Q: How does a binder hold a surface where greasy strand residues lie among charged side chains and loops with exposed backbone? That is the problem posed by this archaeal type II toxin-antitoxin system RelE/ParE family toxin.

The target is: MTRYRVLLSQTAVSQLSLLDSKQKKRIKDALMSLDDDPFRRRSGSDIKKLVTPDEPSLYRLRSGDYRAIYFVVNHEVKVTEIIHRSKGYKWLE

The starting nanobody is: QLQLVESGGGLVQAGGSMRLSCAASRNYGVGFRGWHRQAPGKQRELVAKILSPFTGYADSVKGRFTISRDNTKNTVYLQMNSLKVEDTAVYYCAALNYDNYKTYWGQGTQVTVSS

Predicted starting complex, target first:
Amino acid sequence: MTRYRVLLSQTAVSQLSLLDSKQKKRIKDALMSLDDDPFRRRSGSDIKKLVTPDEPSLYRLRSGDYRAIYFVVNHEVKVTEIIHRSKGYKWLE
Amino acid sequence: QLQLVESGGGLVQAGGSMRLSCAASRNYGVGFRGWHRQAPGKQRELVAKILSPFTGYADSVKGRFTISRDNTKNTVYLQMNSLKVEDTAVYYCAALNYDNYKTYWGQGTQVTVSS
Repeated sequence: MTRYRVLLSQTAVSQLSLLDSKQKKRIKDALMSLDDDPFRRRSGSDIKKLVTPDEPSLYRLRSGDYRAIYFVVNHEVKVTEIIHRSKGYKWLE
Repeated sequence: QLQLVESGGGLVQAGGSMRLSCAASRNYGVGFRGWHRQAPGKQRELVAKILSPFTGYADSVKGRFTISRDNTKNTVYLQMNSLKVEDTAVYYCAALNYDNYKTYWGQGTQVTVSS
């Protein structure tokens, strides 16, 4: 079984830079855990497959008040955005 | 409530160009997905997708169509060059609503390419 490479978009990196070091580490640790099996829930409903109109499917990883949006291709987990559950994109402004 | 509004469609001669726009009703909680199209009697098909920072295109439009996004206007665009009669269709934009993680569609904009 091949481990997955977890890659963050520049957008996701920028979004992480706005967080304090404690929250940043918590989210980074959650994201890095996707290298094992990005489809399998670790606890409760922390991972949700989203219904999308075409490939690839999107997934949402929950970590505290934050959500990471990602997709999987060629054994790479590509994280496109990190959003706040109640603020959406507002915390980026 | 998230709404998507397409614009820019109309009548154009083959070989011509046209730019479609899709504006979201709000600037938060929106994950633009891209453009699909549906010709009469046919199934809706993918035209172009945007998954920051990645873009992708249907083979039939590669090299002629370009998808782009303007975050300051909360708008995604489809630049269509070298248009062909077979590009005639209703064009729909799609986005993921981050409030409920469901895909939302606009009402569509008609593109008609005449020979």

A: It has to cover the nonpolar patches while giving partners to the polar groups it buries. All structures and binding outcomes here are computed, and none is measured. Numbering is sequential along each chain, not by an antibody scheme.

Q: Binder Arg33, in CDR1, forms a salt bridge with target Asp54 and hydrogen-bonds to that loop's backbone. Thr103, in CDR3, bonds to the target's Val51 backbone, and both touch its Pro53. Is R33F with T103K positive, negative or null for affinity?

A: Negative, most likely. The variant has no reliable modelled pose, so neither mutation can be singled out. The start remains the current lead.

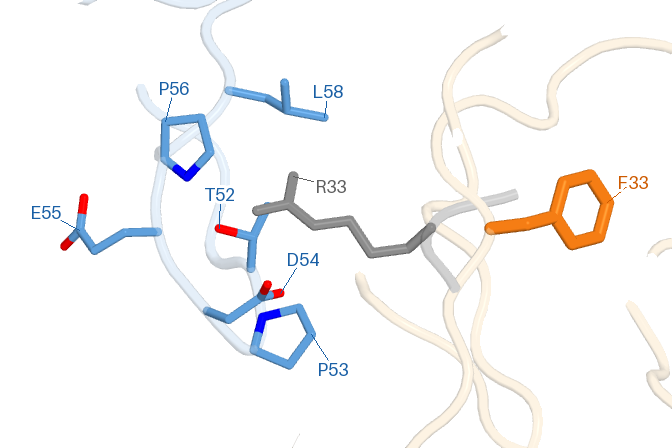
R33F laid onto the earlier pose near target Pro53, Asp54 and Pro56, with the old side chain gray, the new orange and the target's residues blue. Only one of the repeated predictions is pictured each time, with dashes for its possible hydrogen bonds; the discussion ignores those that don't recur across predictions.

Q: Binder Gly29, in CDR1, only grazes target Gly88. Does binding rise after G29N?

A: Yes, it is predicted to rise. Asn29 rests against target Gly88, perhaps filling space that glycine leaves empty, and binder Arg33 settles against target Asp54. This becomes the current lead.

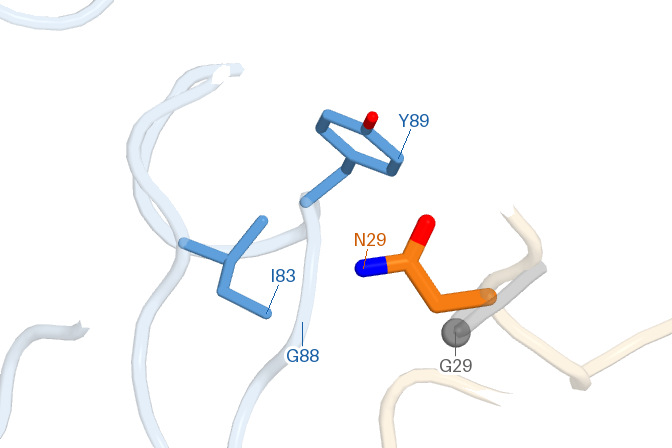
G29N beside target Ile83, Gly88 and Tyr89.

Q: Binder Thr103 still meets the target's Val51 backbone and Pro53. Does the T103F variant gain or lose affinity?

A: It gains predicted affinity. The hydrogen bond goes, but the ring lies against target Val51, Thr52, Pro53 and Leu58. Covering this largely nonpolar patch probably outweighs the lost bond. T103F is carried forward.

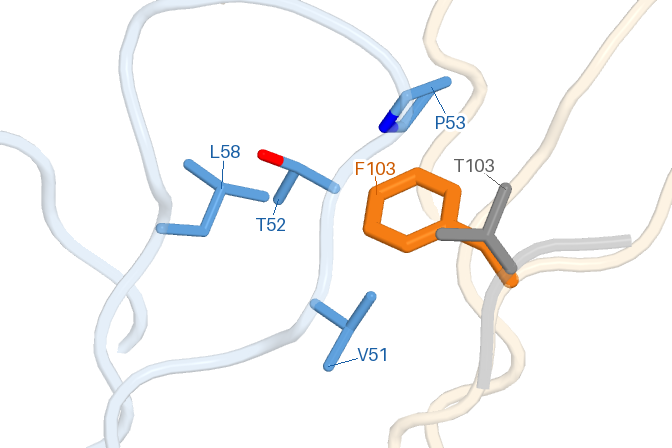
T103F with target Val51, Thr52, Pro53 and Leu58.

Q: Would R33F alone, replacing the binder's salt bridge to target Asp54 and its bonds to the nearby backbone, strengthen the grip?

A: No, the modelled grip weakens. Phe33 finds no lasting contact, and binder Phe103 loses target Leu58. This acidic spot seems to suit a positive hydrogen-bond donor, so Arg33 stays.

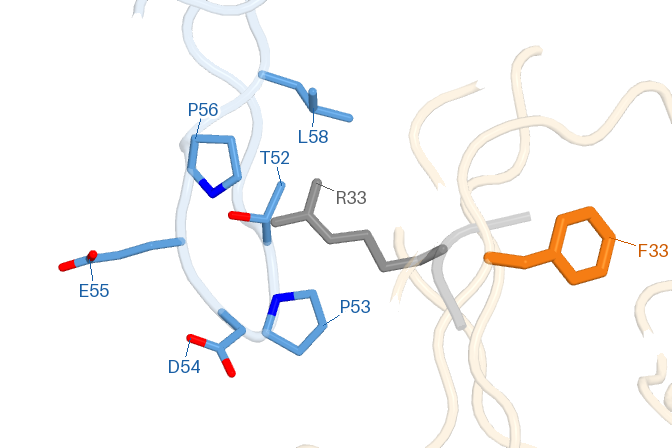
R33F near target Pro53, Asp54, Glu55 and Pro56.

Q: Binder Tyr98, in CDR3, lies against target Ile69, Glu81 and Ile83. Is Y98N likely to reinforce the interaction?

A: No, it is likely to undermine it severely. No dependable pose emerges, though a small amide is plausibly a poor cover for those strand isoleucines.

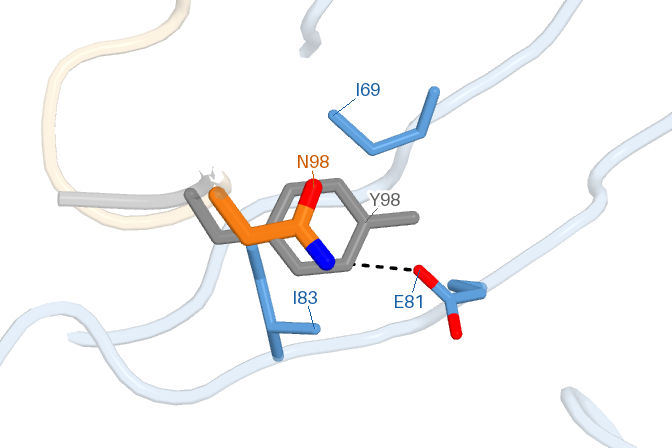
Y98N with target Ile69, Glu81 and Ile83.

Q: Next door in the binder, Asp99 has no consistent target contact. How would you rate D99N for affinity?

A: Null, most likely. Asn99 touches and hydrogen-bonds to target Tyr89 and the Gly88 backbone, while binder Tyr98 loses target Ile69. The gains and loss may cancel, and the mutation is not kept.

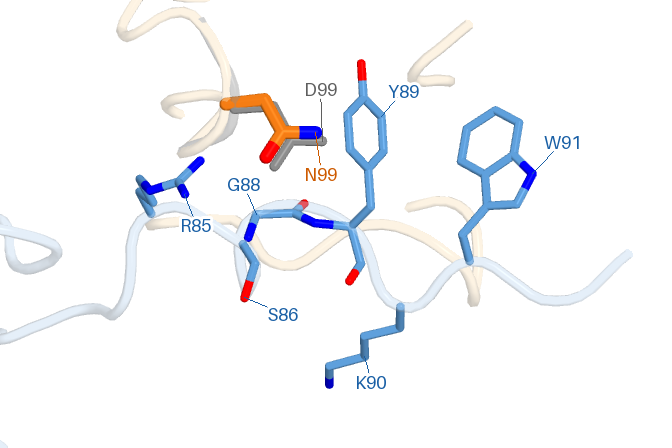
D99N near target Gly88, Tyr89 and Trp91.

Q: Binder Gly31, in CDR1, has no stable contact, and binder Pro53, in CDR2, just brushes target Ser9. Does binding rise after G31N with P53E?

A: Yes, predicted binding rises sharply, and the pose shifts. Glu53 hydrogen-bonds to the backbone of target Gln10 and Thr11 and to the Thr11 side chain. Binder Ser52 gains bonds to target Ser9 and Thr11, and binder Asn29 to target Tyr89. A carboxylate probably suits the free backbone NH groups where this target helix begins. Asn31 only skims target Glu81, but the pair does not separate the credit. Both mutations enter the current lead.

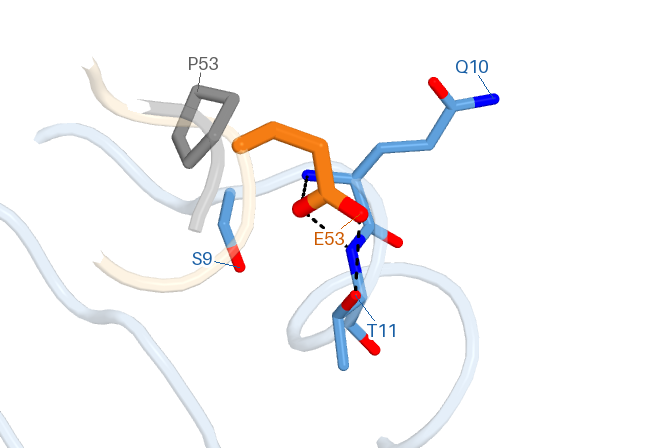
P53E with target Ser9, Gln10 and Thr11.

Q: In CDR2, Leu51 touches target Pro56 and Phe71, while Ser52 bonds to target Ser9, Thr11 and the Thr80 backbone. Does L51M with S52L gain or lose affinity?

A: It loses a great deal, by prediction. Met51 keeps the same partners, but Leu52 touches target Ser9 and Thr80 without hydrogen bonds. The pose moves, and binder Glu53 releases target Gln10. The missing hydroxyl is a plausible cause, though it is not isolated.

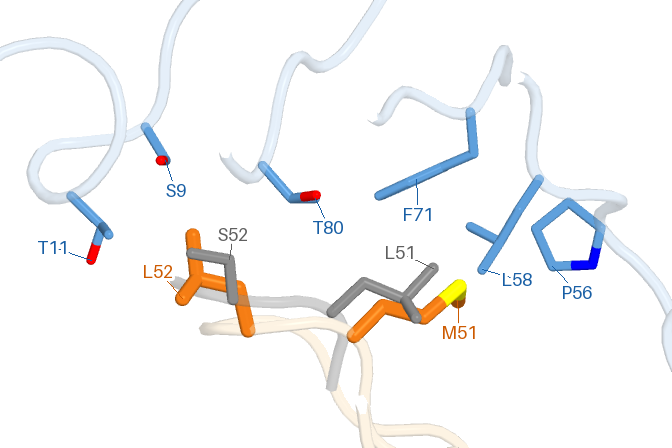
L51M and S52L among target Ser9, Thr11, Pro56, Phe71 and Thr80.

Q: In the current lead, Tyr98 hydrogen-bonds to target Glu81, lies against it and target Tyr89 and Trp91, and bonds to Trp91 through its own backbone. Would Y98T strengthen the grip?

A: No, the computed grip is far weaker. Thr98 touches only target Ile83 in a shifted pose, and binder Asn29 loses its bond to target Tyr89. Threonine seems too short to span the acid and the aromatic rings.

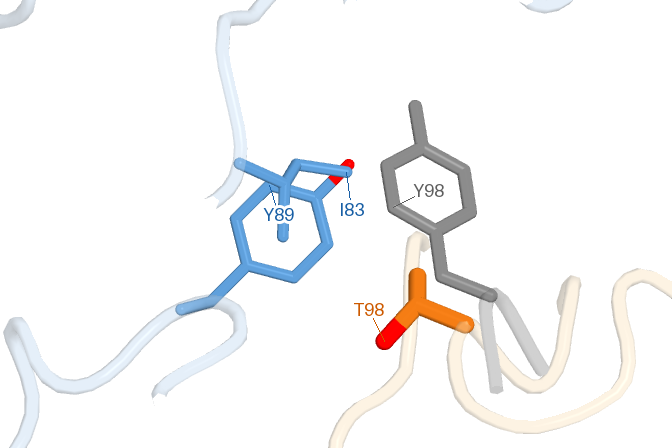
Y98T near target Ile83 and Tyr89, with the old binder laid onto the new pose.

Q: Binder Tyr101, in CDR3, bonds to the target's Val51 backbone and touches its Val51, Thr52 and Trp91. Is Y101F likely to reinforce the interaction alongside S52P, which replaces the hydrogen-bonding CDR2 serine?

A: No, it is likely to be badly undermined. Phe101 lies instead against target Leu50, Arg60, Arg67, Ile69 and Ile83. Pro52 merely touches target Thr80, and binder Glu53 loses its bonds to target Thr11. Each mutation removes a bonding hydroxyl, so either could be responsible.

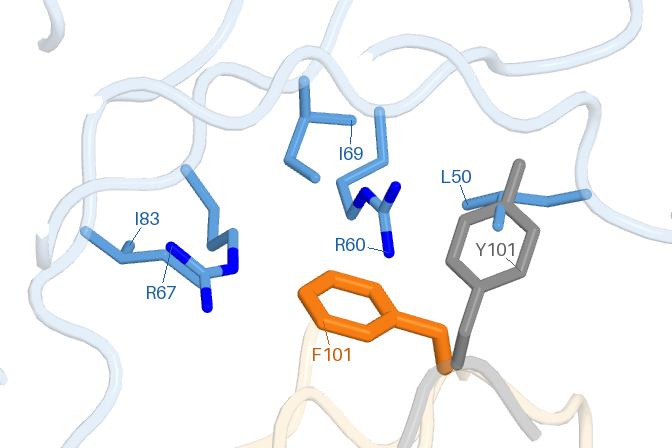
Y101F among target Leu50, Arg60, Arg67, Ile69 and Ile83, with the old binder laid onto the new pose.

Q: Binder Glu53 holds target Gln10 and Thr11, and its neighbor Phe54 nestles among target Leu7, Leu8, Ser9, Phe71, Lys78 and Thr80. Rate E53T with F54L for affinity.

A: Strongly negative, most likely. Thr53 has no persistent contact, Leu54 retains only target Phe71, and binder Ser52 loses its hydrogen bonds as the pose shifts. Lost charge and a smaller nonpolar surface may both contribute.

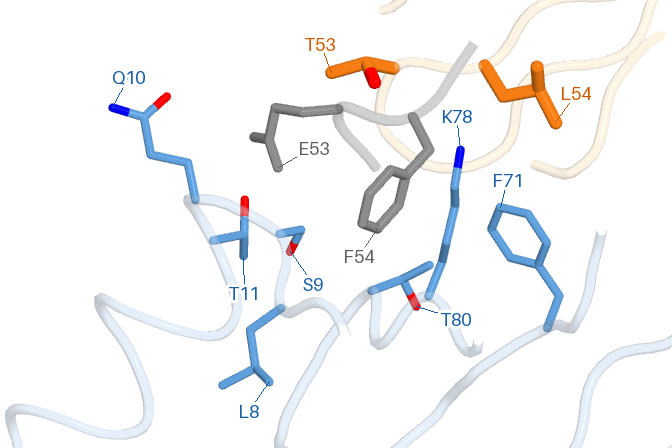
E53T and F54L with target Ser9, Gln10, Thr11, Phe71 and Lys78.

Q: Returning to binder Tyr98 and its hold on target Glu81, Tyr89 and Trp91, does binding rise after Y98P?

A: No, it is predicted to fall steeply. Pro98 reaches only target Ile83, the pose changes, and binder Arg33 loses its salt bridge. Proline lacks a backbone NH, but asparagine and threonine have one and also fare poorly, so the lost phenol ring is the likelier common cause.

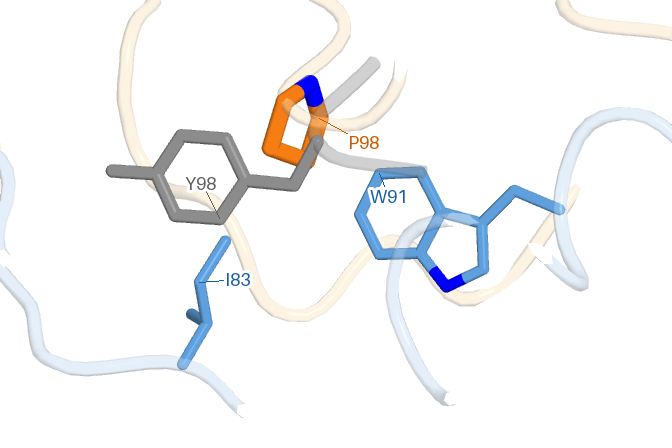
Y98P near target Ile83 and Trp91, with the old binder laid onto the new pose.

Q: Binder Leu51 rests on target Pro56 and Phe71, and binder Ser52 links target Ser9, Thr11 and Thr80. Does the L51I and S52N variant gain or lose affinity?

A: It loses predicted affinity. Ile51 keeps its partners and adds target Thr80. Asn52 keeps the bond to that residue's backbone but not those to target Ser9 and Thr11. An amide may fit this niche less well, though Ile51 could share the blame.

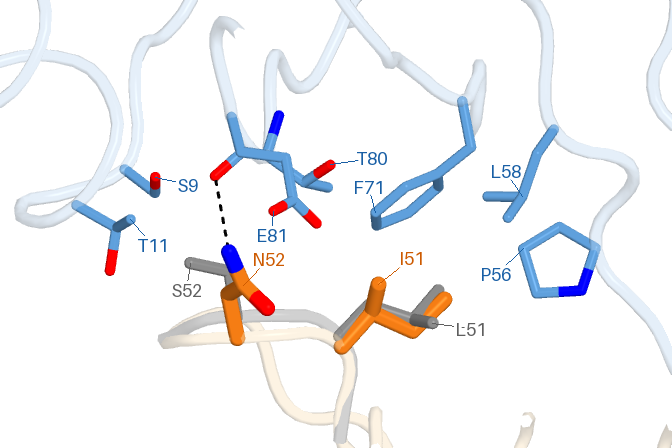
L51I and S52N among target Ser9, Thr11, Pro56, Phe71 and Thr80.

Q: Would S52D at that same serine strengthen the grip, paired with Y101K at the tyrosine that meets target Val51, Thr52 and Trp91?

A: No, the expected grip is much weaker. Asp52 still bonds to target Ser9 and Thr11 but loses Thr80, while binder Glu53 loses its bonds to target Thr11. Lys101 touches only target Trp91. Adjacent acids may compete for one site, or the lost ring may matter more.

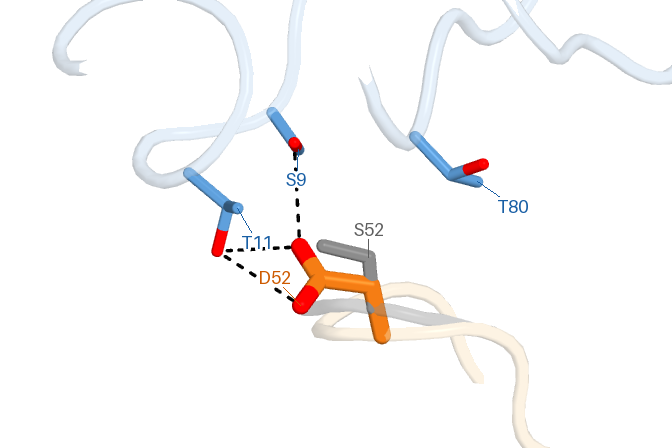
S52D with target Ser9, Thr11 and Thr80.

Q: Is Y101I alone, replacing that tyrosine's ring and its bond to the target's Val51 backbone, likely to reinforce the interaction?

A: No, it is likely to be greatly undermined. Ile101 makes no sustained contact, and farther away binder Glu53 loosens from target Thr11 and binder Phe54 from target Leu7. Hydrophobicity alone apparently cannot replace tyrosine's reach and hydroxyl.

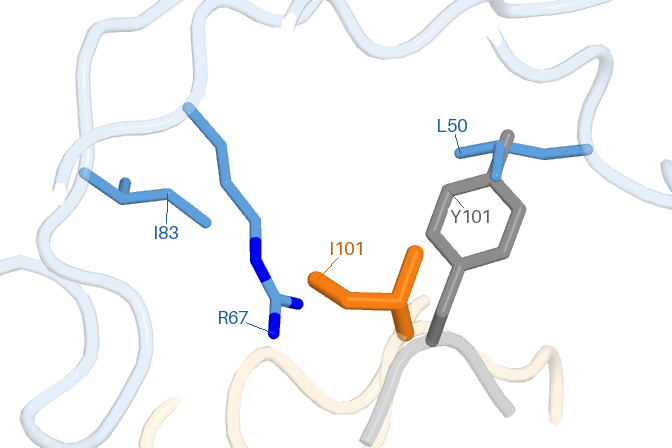
Y101I near target Leu50, Arg67 and Ile83, with the old binder laid onto the new pose.

Q: Binder Glu53 bonds to the helix at target Gln10 and Thr11. Is E53G positive, negative or null for affinity?

A: Very negative, most likely. Gly53 holds nothing steadily, the pose shifts, and binder Ser52 loses its bonds to target Ser9 and Thr11. Since binder Asn31 is still present, this isolates the glutamate, which seems both to anchor CDR2 and to position its neighbor.

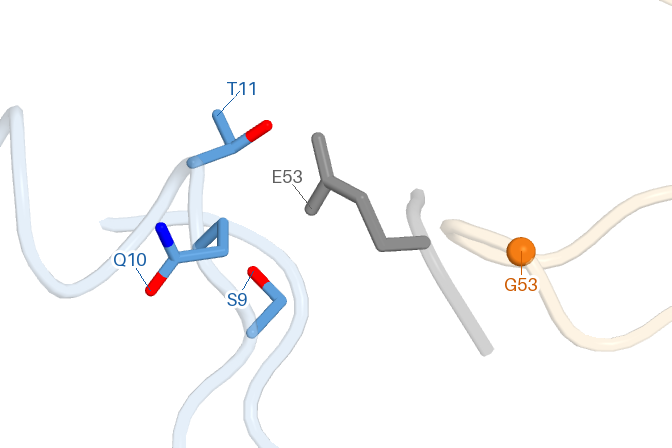
E53G with target Ser9, Gln10 and Thr11.

Q: Which design comes out best overall?

A: The one carrying G29N, G31N, P53E and T103F. It is predicted to bind far better than the start, with a confidently modelled interface.

Its sequence is: QLQLVESGGGLVQAGGSMRLSCAASRNYNVNFRGWHRQAPGKQRELVAKILSEFTGYADSVKGRFTISRDNTKNTVYLQMNSLKVEDTAVYYCAALNYDNYKFYWGQGTQVTVSS

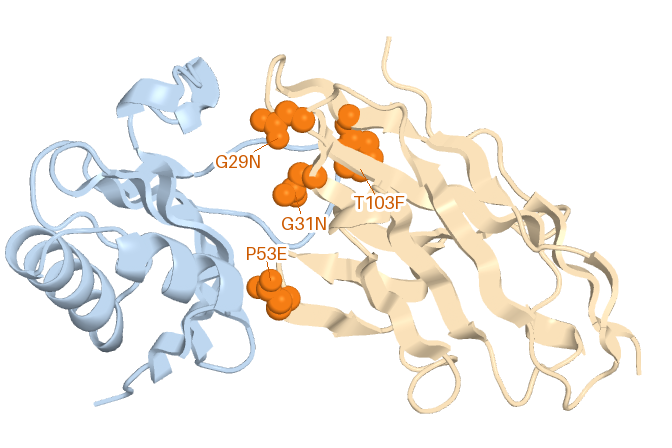
The whole final complex, with the target pale blue, the binder pale orange and the side chains from G29N, G31N, P53E and T103F as orange spheres.

Q: So what does this target want from a binder?

A: In CDR2, the predictions favor Glu53 at the target's Gln10 and Thr11, a small hydroxyl at 52, and nonpolar Leu51 and Phe54 around target Phe71, though support for those three neighbors comes only from paired mutations. In CDR3, they favor tyrosines at 98 and 101, combining ring contact at target Trp91 with hydrogen bonds, and Phe103 against target Pro53. In CDR1, they favor positive Arg33 opposite target Asp54 and polar Asn29 near target Tyr89.

They argue against removing the charges at binder positions 33 and 53, shrinking the aromatic residues, or crowding position 52. They also caution against judging a mutation by its new contacts alone, since others may loosen elsewhere.